Target, the O(6)-alkylguanine repair protein YbaZ from Stigmatella (possibly one domain of it): MPVTPPLPFSEAVRRAVRAIPRGQVRSYAQVALYAGKPGAARGVGRELKTLEGVPWWRVIRSDGTLAPAVAPEQARRLKAEGVQVKRSGEHFRVQT

Starting design, an 88-residue minibinder: MDEELFRLMLQVLIAYEGLDDISPEERERALDRIEELAREIGQSSPENAELFKEFLRDVIADAKQGGYYGPPNPAKVSFLEEILRRIQ

The site on the target combines a largely nonpolar patch (Ala29, Leu33, Tyr34 and Pro38) with polar groups from Ser27, Gln30 and the loop around Ser62. The binder lays its first helix across the patch, while its third helix meets Pro38 and a loop bearing two tyrosines reaches toward the target's Arg61. All structures and outcomes here come from computer prediction, with no laboratory measurement behind them. Each step makes replacements in the incumbent, the best design up to that point.

## Step 1: Position 13

Leu13Ser ranks far lower than the starting design, which remains the incumbent. The binder's Leu13, in the first helix, rests against the target's Ala29, Gln30 and Leu33. With serine there, no reliable binding pose emerges. A small polar side chain probably leaves uncovered the nonpolar surface that leucine buries.

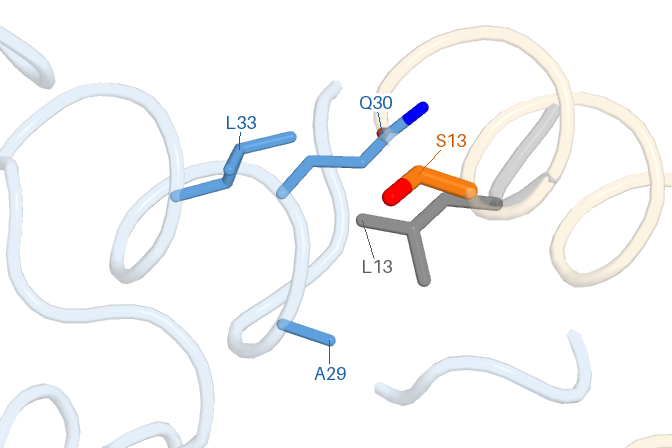
Leu13Ser beside the target's Ala29, Gln30 and Leu33, with the old side chain gray, the new one orange and target residues blue. Throughout, dashed lines are the polar contacts of just the one model drawn; the text follows the consensus of the predictions, so the two can differ.

## Step 2: Positions 6, 66 and 67

Phe6Ile, Gly66Tyr and Gly67Gln together come out far behind in the prediction and are dropped. In the incumbent, Phe6 covers the target's Leu33 and Tyr34, Gly66 makes a backbone hydrogen bond to the target's Arg61, and Gly67 grazes Arg61 and Asp63. The variant cannot be placed with confidence. Losing the aromatic ring could be responsible, as could losing glycines, which let a loop bend in ways other residues resist.

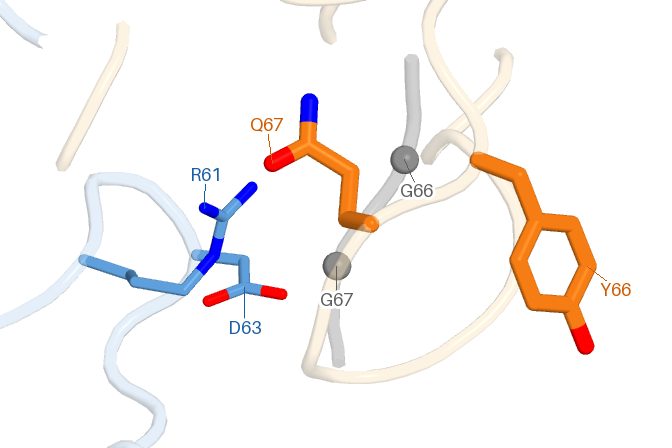
Gly66Tyr and Gly67Gln overlaid on the incumbent's pose, near the target's Arg61 and Asp63.

## Step 3: Positions 20, 68 and 69

With Asp20Pro, Tyr68Trp and Tyr69Gly, predicted binding is essentially unchanged, and the incumbent stays. Position 20 has no lasting target contact in either form. Tyr68 lies against the target's Arg61, Ala67 and Pro68, whereas tryptophan settles on Tyr28, Arg42 and Gly45. Glycine at 69 gives up the tyrosine's packing on the target's Thr65, Pro68 and His91, along with its hydrogen bond to the Leu66 backbone. The new aromatic contact may offset that loss.

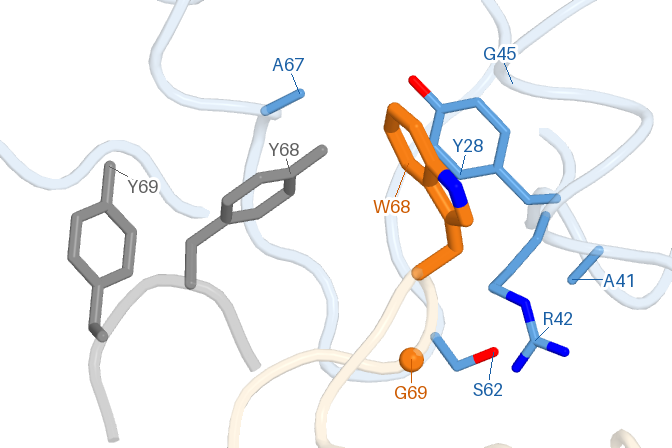
Tyr68Trp and Tyr69Gly, with the old binder laid onto the new pose, among target residues including Tyr28, Arg42, Gly45 and Ser62.

## Step 4: Positions 13, 58 and 76

The predicted effect of Leu13Ile, Asp58Glu and Lys76Leu is strongly negative, so none is kept. Isoleucine still reaches the target's Ala29 and Leu33 but misses Gln30. Position 58 stays marginal, and position 76 loses its faint contact with the target's Ser62 and Asp63. The binder shifts, parting its Leu10 from the target's Tyr34 and its Tyr68 from Arg61 and Pro68. Isoleucine branches closer to the backbone than leucine and may fit less well, though this step cannot single it out.

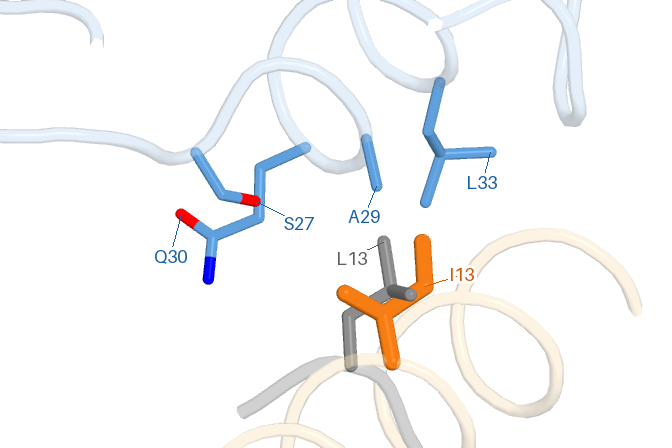
Leu13Ile next to the target's Ser27, Ala29, Gln30 and Leu33.

## Step 5: Positions 13, 68 and 69

Leu13Glu, Tyr68Phe and Tyr69Leu sharply reduce predicted binding, and the starting design stands. No dependable pose is found. Glutamate would bring a charge against the target's Ala29 and Leu33, where shedding water is costly. The loop also loses both tyrosine hydroxyls and the ring at 69, so the cause may be shared.

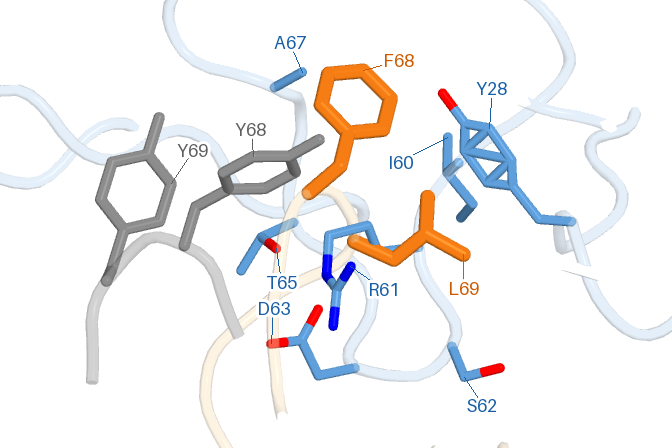
Tyr68Phe and Tyr69Leu superposed on the incumbent's pose, near the target's Tyr28, Arg61, Ser62 and Thr65.

## Step 6: Positions 13, 16 and 68

The combination of Leu13Met, Tyr16Leu and Tyr68Phe ranks far lower and is set aside. The prediction does not settle on a complex, although each replacement looks mild. Methionine is nonpolar but more flexible than leucine, Tyr16 only brushes the target's Ser62, and phenylalanine preserves the ring at 68. The old contacts do not reveal which change matters.

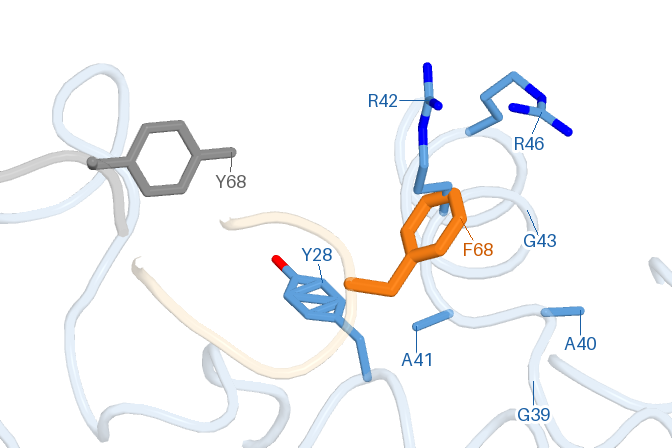
Tyr68Phe placed on the incumbent's pose, with target residues including Tyr28, Ala41 and Arg42.

## Step 7: Position 17

Glu17Gln alone comes out far behind in the prediction, leaving the incumbent in place. From the first helix, Glu17 hydrogen-bonds to the target's Ser27, Gln30 and Ser62. Glutamine has nearly the same shape, yet yields no trustworthy pose. It trades a charged acceptor oxygen for a donor group, which suggests that this cluster of target donors needs a carboxylate.

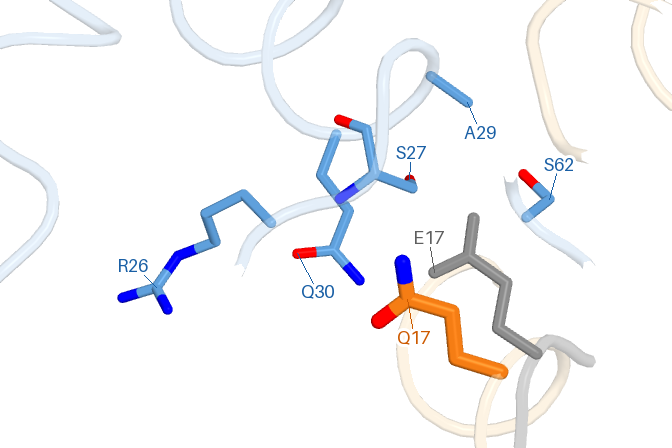
Glu17Gln laid onto the incumbent's pose, facing the target's Ser27, Gln30 and Ser62.

## Step 8: Position 55

Phe55Val improves predicted binding and becomes the incumbent. Both side chains, projecting from the third helix, pack against the target's Pro38. The larger difference lies elsewhere: the pose shifts, and the binder's Tyr68 leaves the target's Arg61, Ala67 and Pro68 for Tyr28, Ala41 and Arg42. This is much the same surface that tryptophan finds in step 3. The gain may owe more to this rearrangement than to valine's own contact.

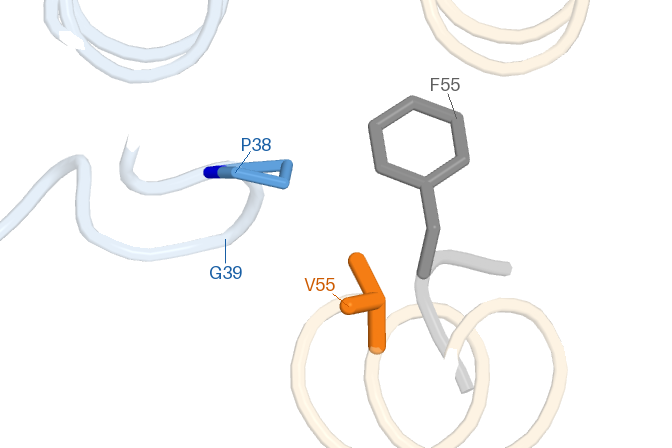
Phe55Val beside the target's Pro38 and Gly39.

## Step 9: Position 17

Glu17His ranks far below the new incumbent and is discarded. The glutamate's bonds to the target's Ser27, Gln30 and Ser62 give way to an uncertain pose. Histidine can form hydrogen bonds, but its ring lacks the negative charge and paired oxygens that appear to suit these partners.

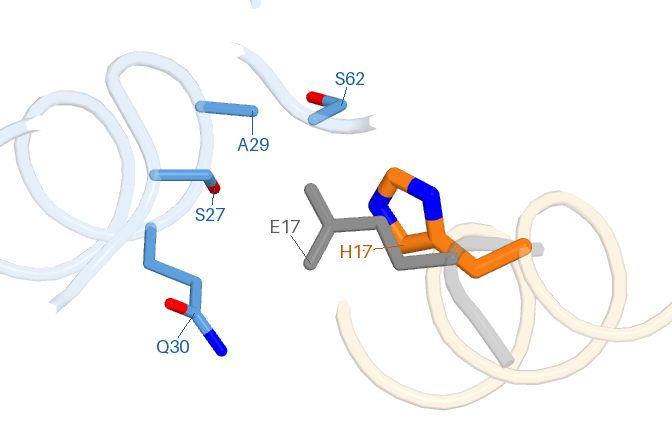
Glu17His with the target's Ser27, Ala29, Gln30 and Ser62.

## Step 10: Position 17

For Glu17Thr the predicted effect is strongly negative, and glutamate is retained. Threonine only skims the target's Ser27, Gln30 and Ser62, apparently too short to bond with them. The binder's Asp62 gains contact with the target's Gly39 but loses its salt bridge to Arg42. The binder's Met9 and Tyr68 also separate from the target's Pro38 and Ala41, respectively, so Glu17 seems to help position the wider interface.

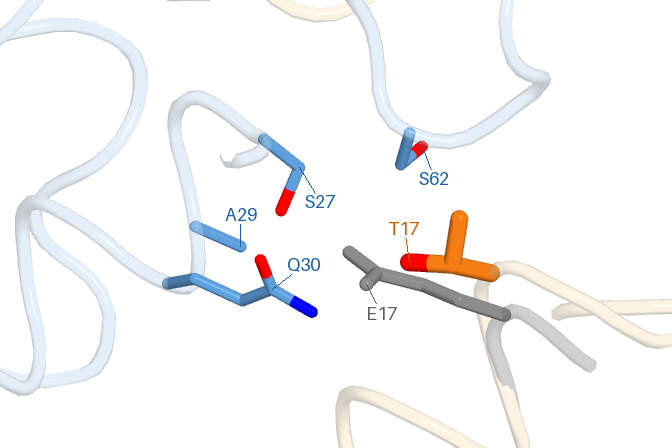
Glu17Thr near the target's Ser27, Ala29, Gln30 and Ser62.

## Step 11: Position 59

Predicted binding is greatly reduced by Val59Gln, which is not adopted. Val59, in the third helix, makes only glancing contact with the target's Gly39, so the contacts do not explain why the variant lacks a credible pose. A longer, polar side chain might crowd the interface or disturb the binder's own packing.

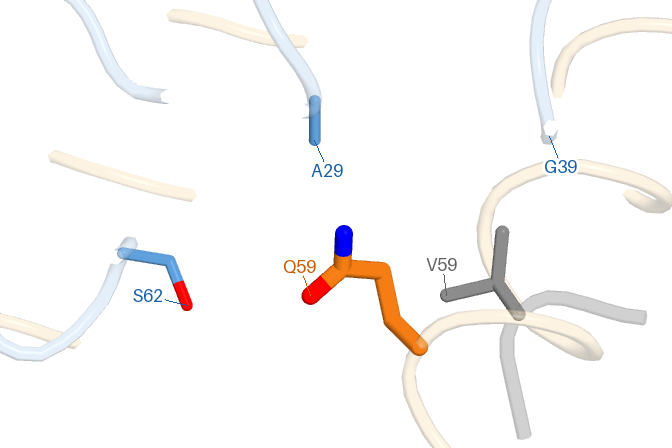
Val59Gln with the target's Ala29, Gly39 and Ser62.

## Step 12: Position 17

Glu17Phe comes out far behind in the prediction, and the incumbent holds. The variant has no well-defined position on the target. A phenyl ring cannot replace the hydrogen bonds to the target's Ser27, Gln30 and Ser62, and would probably screen those groups from water without offering them a partner.

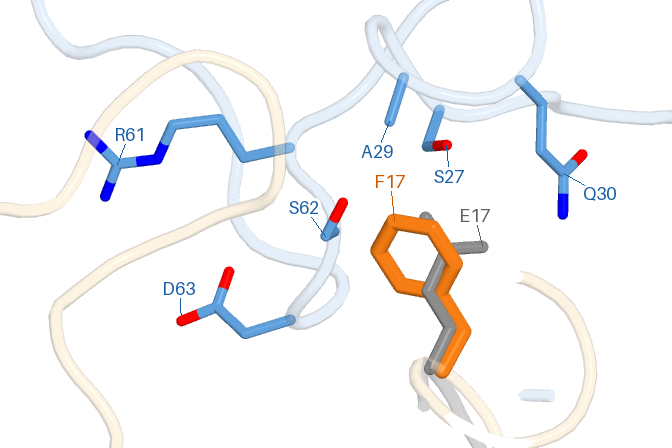
Glu17Phe overlaid on the incumbent's pose, near the target's Ser27, Gln30 and Ser62.

## Step 13: Positions 6, 13 and 14

Phe6Tyr, Leu13Tyr and Ile14Leu together rank much lower and are not carried forward. No convincing complex is predicted. Position 6 gains a hydroxyl near the target's Leu33 and Tyr34, while position 13 must fit a large ring where leucine meets Ala29, Gln30 and Leu33. Ile14 has only slight contact with the target's Gln30. Crowding at 13 is plausible but is not tested alone.

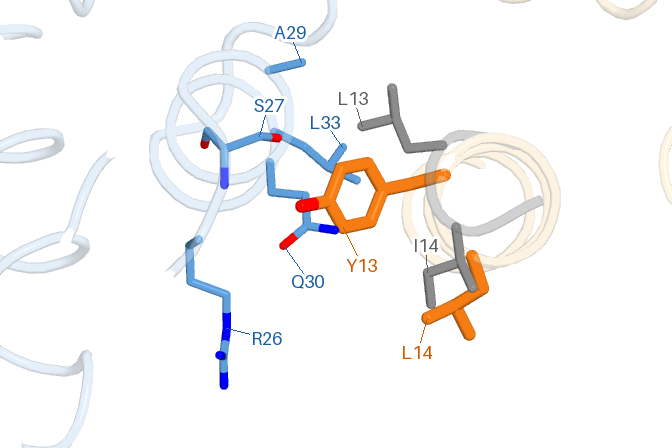
Leu13Tyr and Ile14Leu superposed on the incumbent's pose, beside the target's Ala29, Gln30 and Leu33.

## Step 14: Positions 6, 10 and 13

With Phe6Tyr, Leu10Phe and Leu13Phe, the predicted effect is heavily negative, and the incumbent is kept. All three original residues bear on the target's Leu33 from one face of the first helix. Enlarging them together leaves the pose unresolved, perhaps because the added bulk holds the helix away from the target.

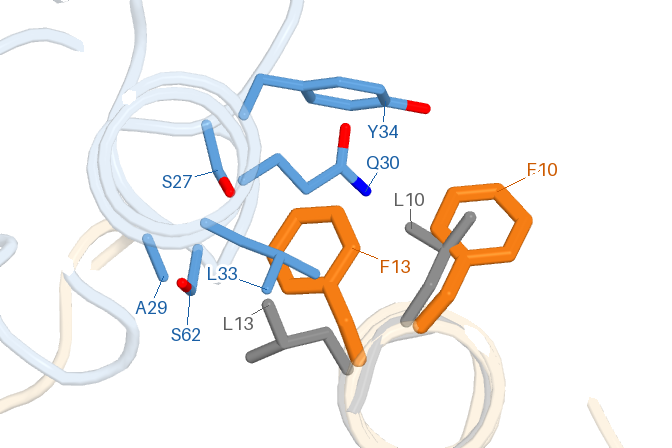
Leu10Phe and Leu13Phe laid onto the incumbent's pose, near the target's Ala29, Gln30, Leu33 and Tyr34.

## Step 15: Positions 36, 55 and 71

Glu36Ala, Val55Phe and Pro71Asn come out ahead in the prediction, and this variant becomes the incumbent. Position 36, in the second helix, has no regular target contact before or after. The restored Phe55 packs on the target's Pro38 as valine does. Pro71 merely grazes the target's Arg61 and Asp63, whereas Asn71 makes a backbone hydrogen bond to Asp63. The binder's Tyr69 also pairs its backbone with that of Asp63, and its Leu10 gains contact with the target's Gln30.

Unlike proline, asparagine has a backbone NH and allows more conformations, which may help the two loops pair, although no replacement is isolated here. Tyr68 keeps the site it reaches in step 8, so that arrangement does not require valine at 55.

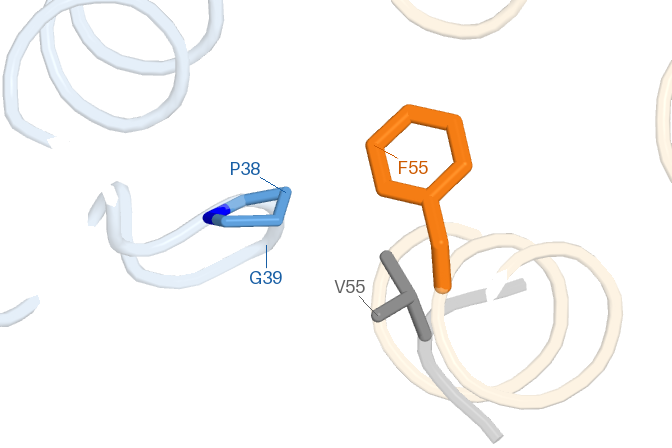
Val55Phe beside the target's Pro38 and Gly39.

## Step 16: Positions 9, 59 and 68

Met9Arg, Val59Tyr and Tyr68Leu greatly reduce predicted binding and are rejected. The variant has no reliable pose. Arginine brings charge to where Met9 covers the target's Leu33 and Pro38, and tyrosine adds bulk near Gly39. Leucine removes the ring that Tyr68 sets against the target's Tyr28, Ala41, Arg42 and Gly45. Any of these could account for the result.

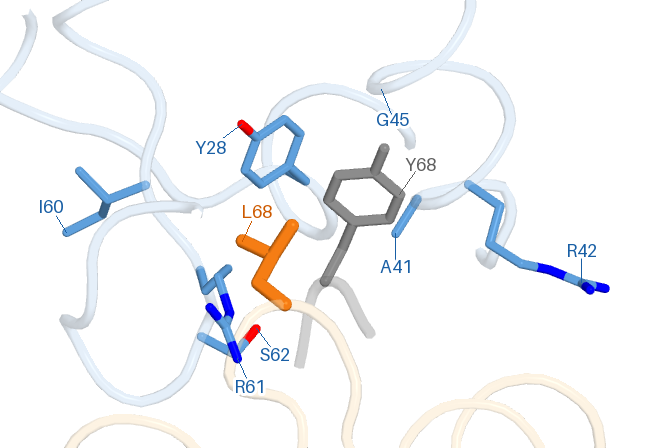
Tyr68Leu placed on the incumbent's pose, among target residues including Tyr28, Ala41, Arg42 and Gly45.

## What the target favors

The best design is that of step 15: MDEELFRLMLQVLIAYEGLDDISPEERERALDRIEALAREIGQSSPENAELFKEFLRDVIADAKQGGYYGNPNPAKVSFLEEILRRIQ

It differs from the start only by Glu36Ala and Pro71Asn, yet ranks far higher, with a confidently predicted interface.

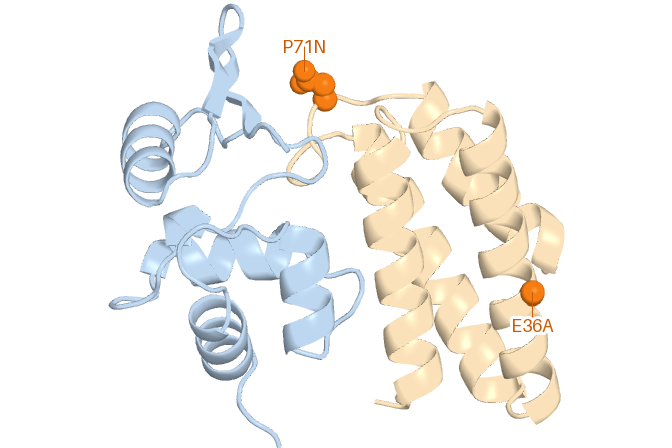
The final complex, with the target pale blue, the binder pale orange and side chains that differ from the start as orange spheres.

The predictions favor a nonpolar binder face, made of Met1, Phe6, Met9, Leu10, Leu13 and Phe55, over the target's Ala29, Leu33, Tyr34 and Pro38. Position 55 accepts valine too. Every variant lacking Leu13 ranks far lower, although only serine is tested alone. The clearest preference is for glutamate at 17, bonded to the target's Ser27, Gln30 and Ser62; neither glutamine, histidine, threonine nor phenylalanine substitutes for it.

In the favored pose, the binder's Asp62 forms a salt bridge with the target's Arg42, and an aromatic ring at 68 lies against the target's Tyr28, Ala41, Arg42 and Gly45. The binder's Tyr69 packs on the target's Ala29, Ala41 and Ser62, while Gly67, Tyr68, Tyr69 and Asn71 make backbone hydrogen bonds along the target's Arg61 to Asp63. The predictions argue against losing the carboxylate at 17, shrinking Leu13 to serine or lengthening Val59 to glutamine. Less directly, they discourage adding charge or bulk to the nonpolar face and replacing the glycines at 66 and 67.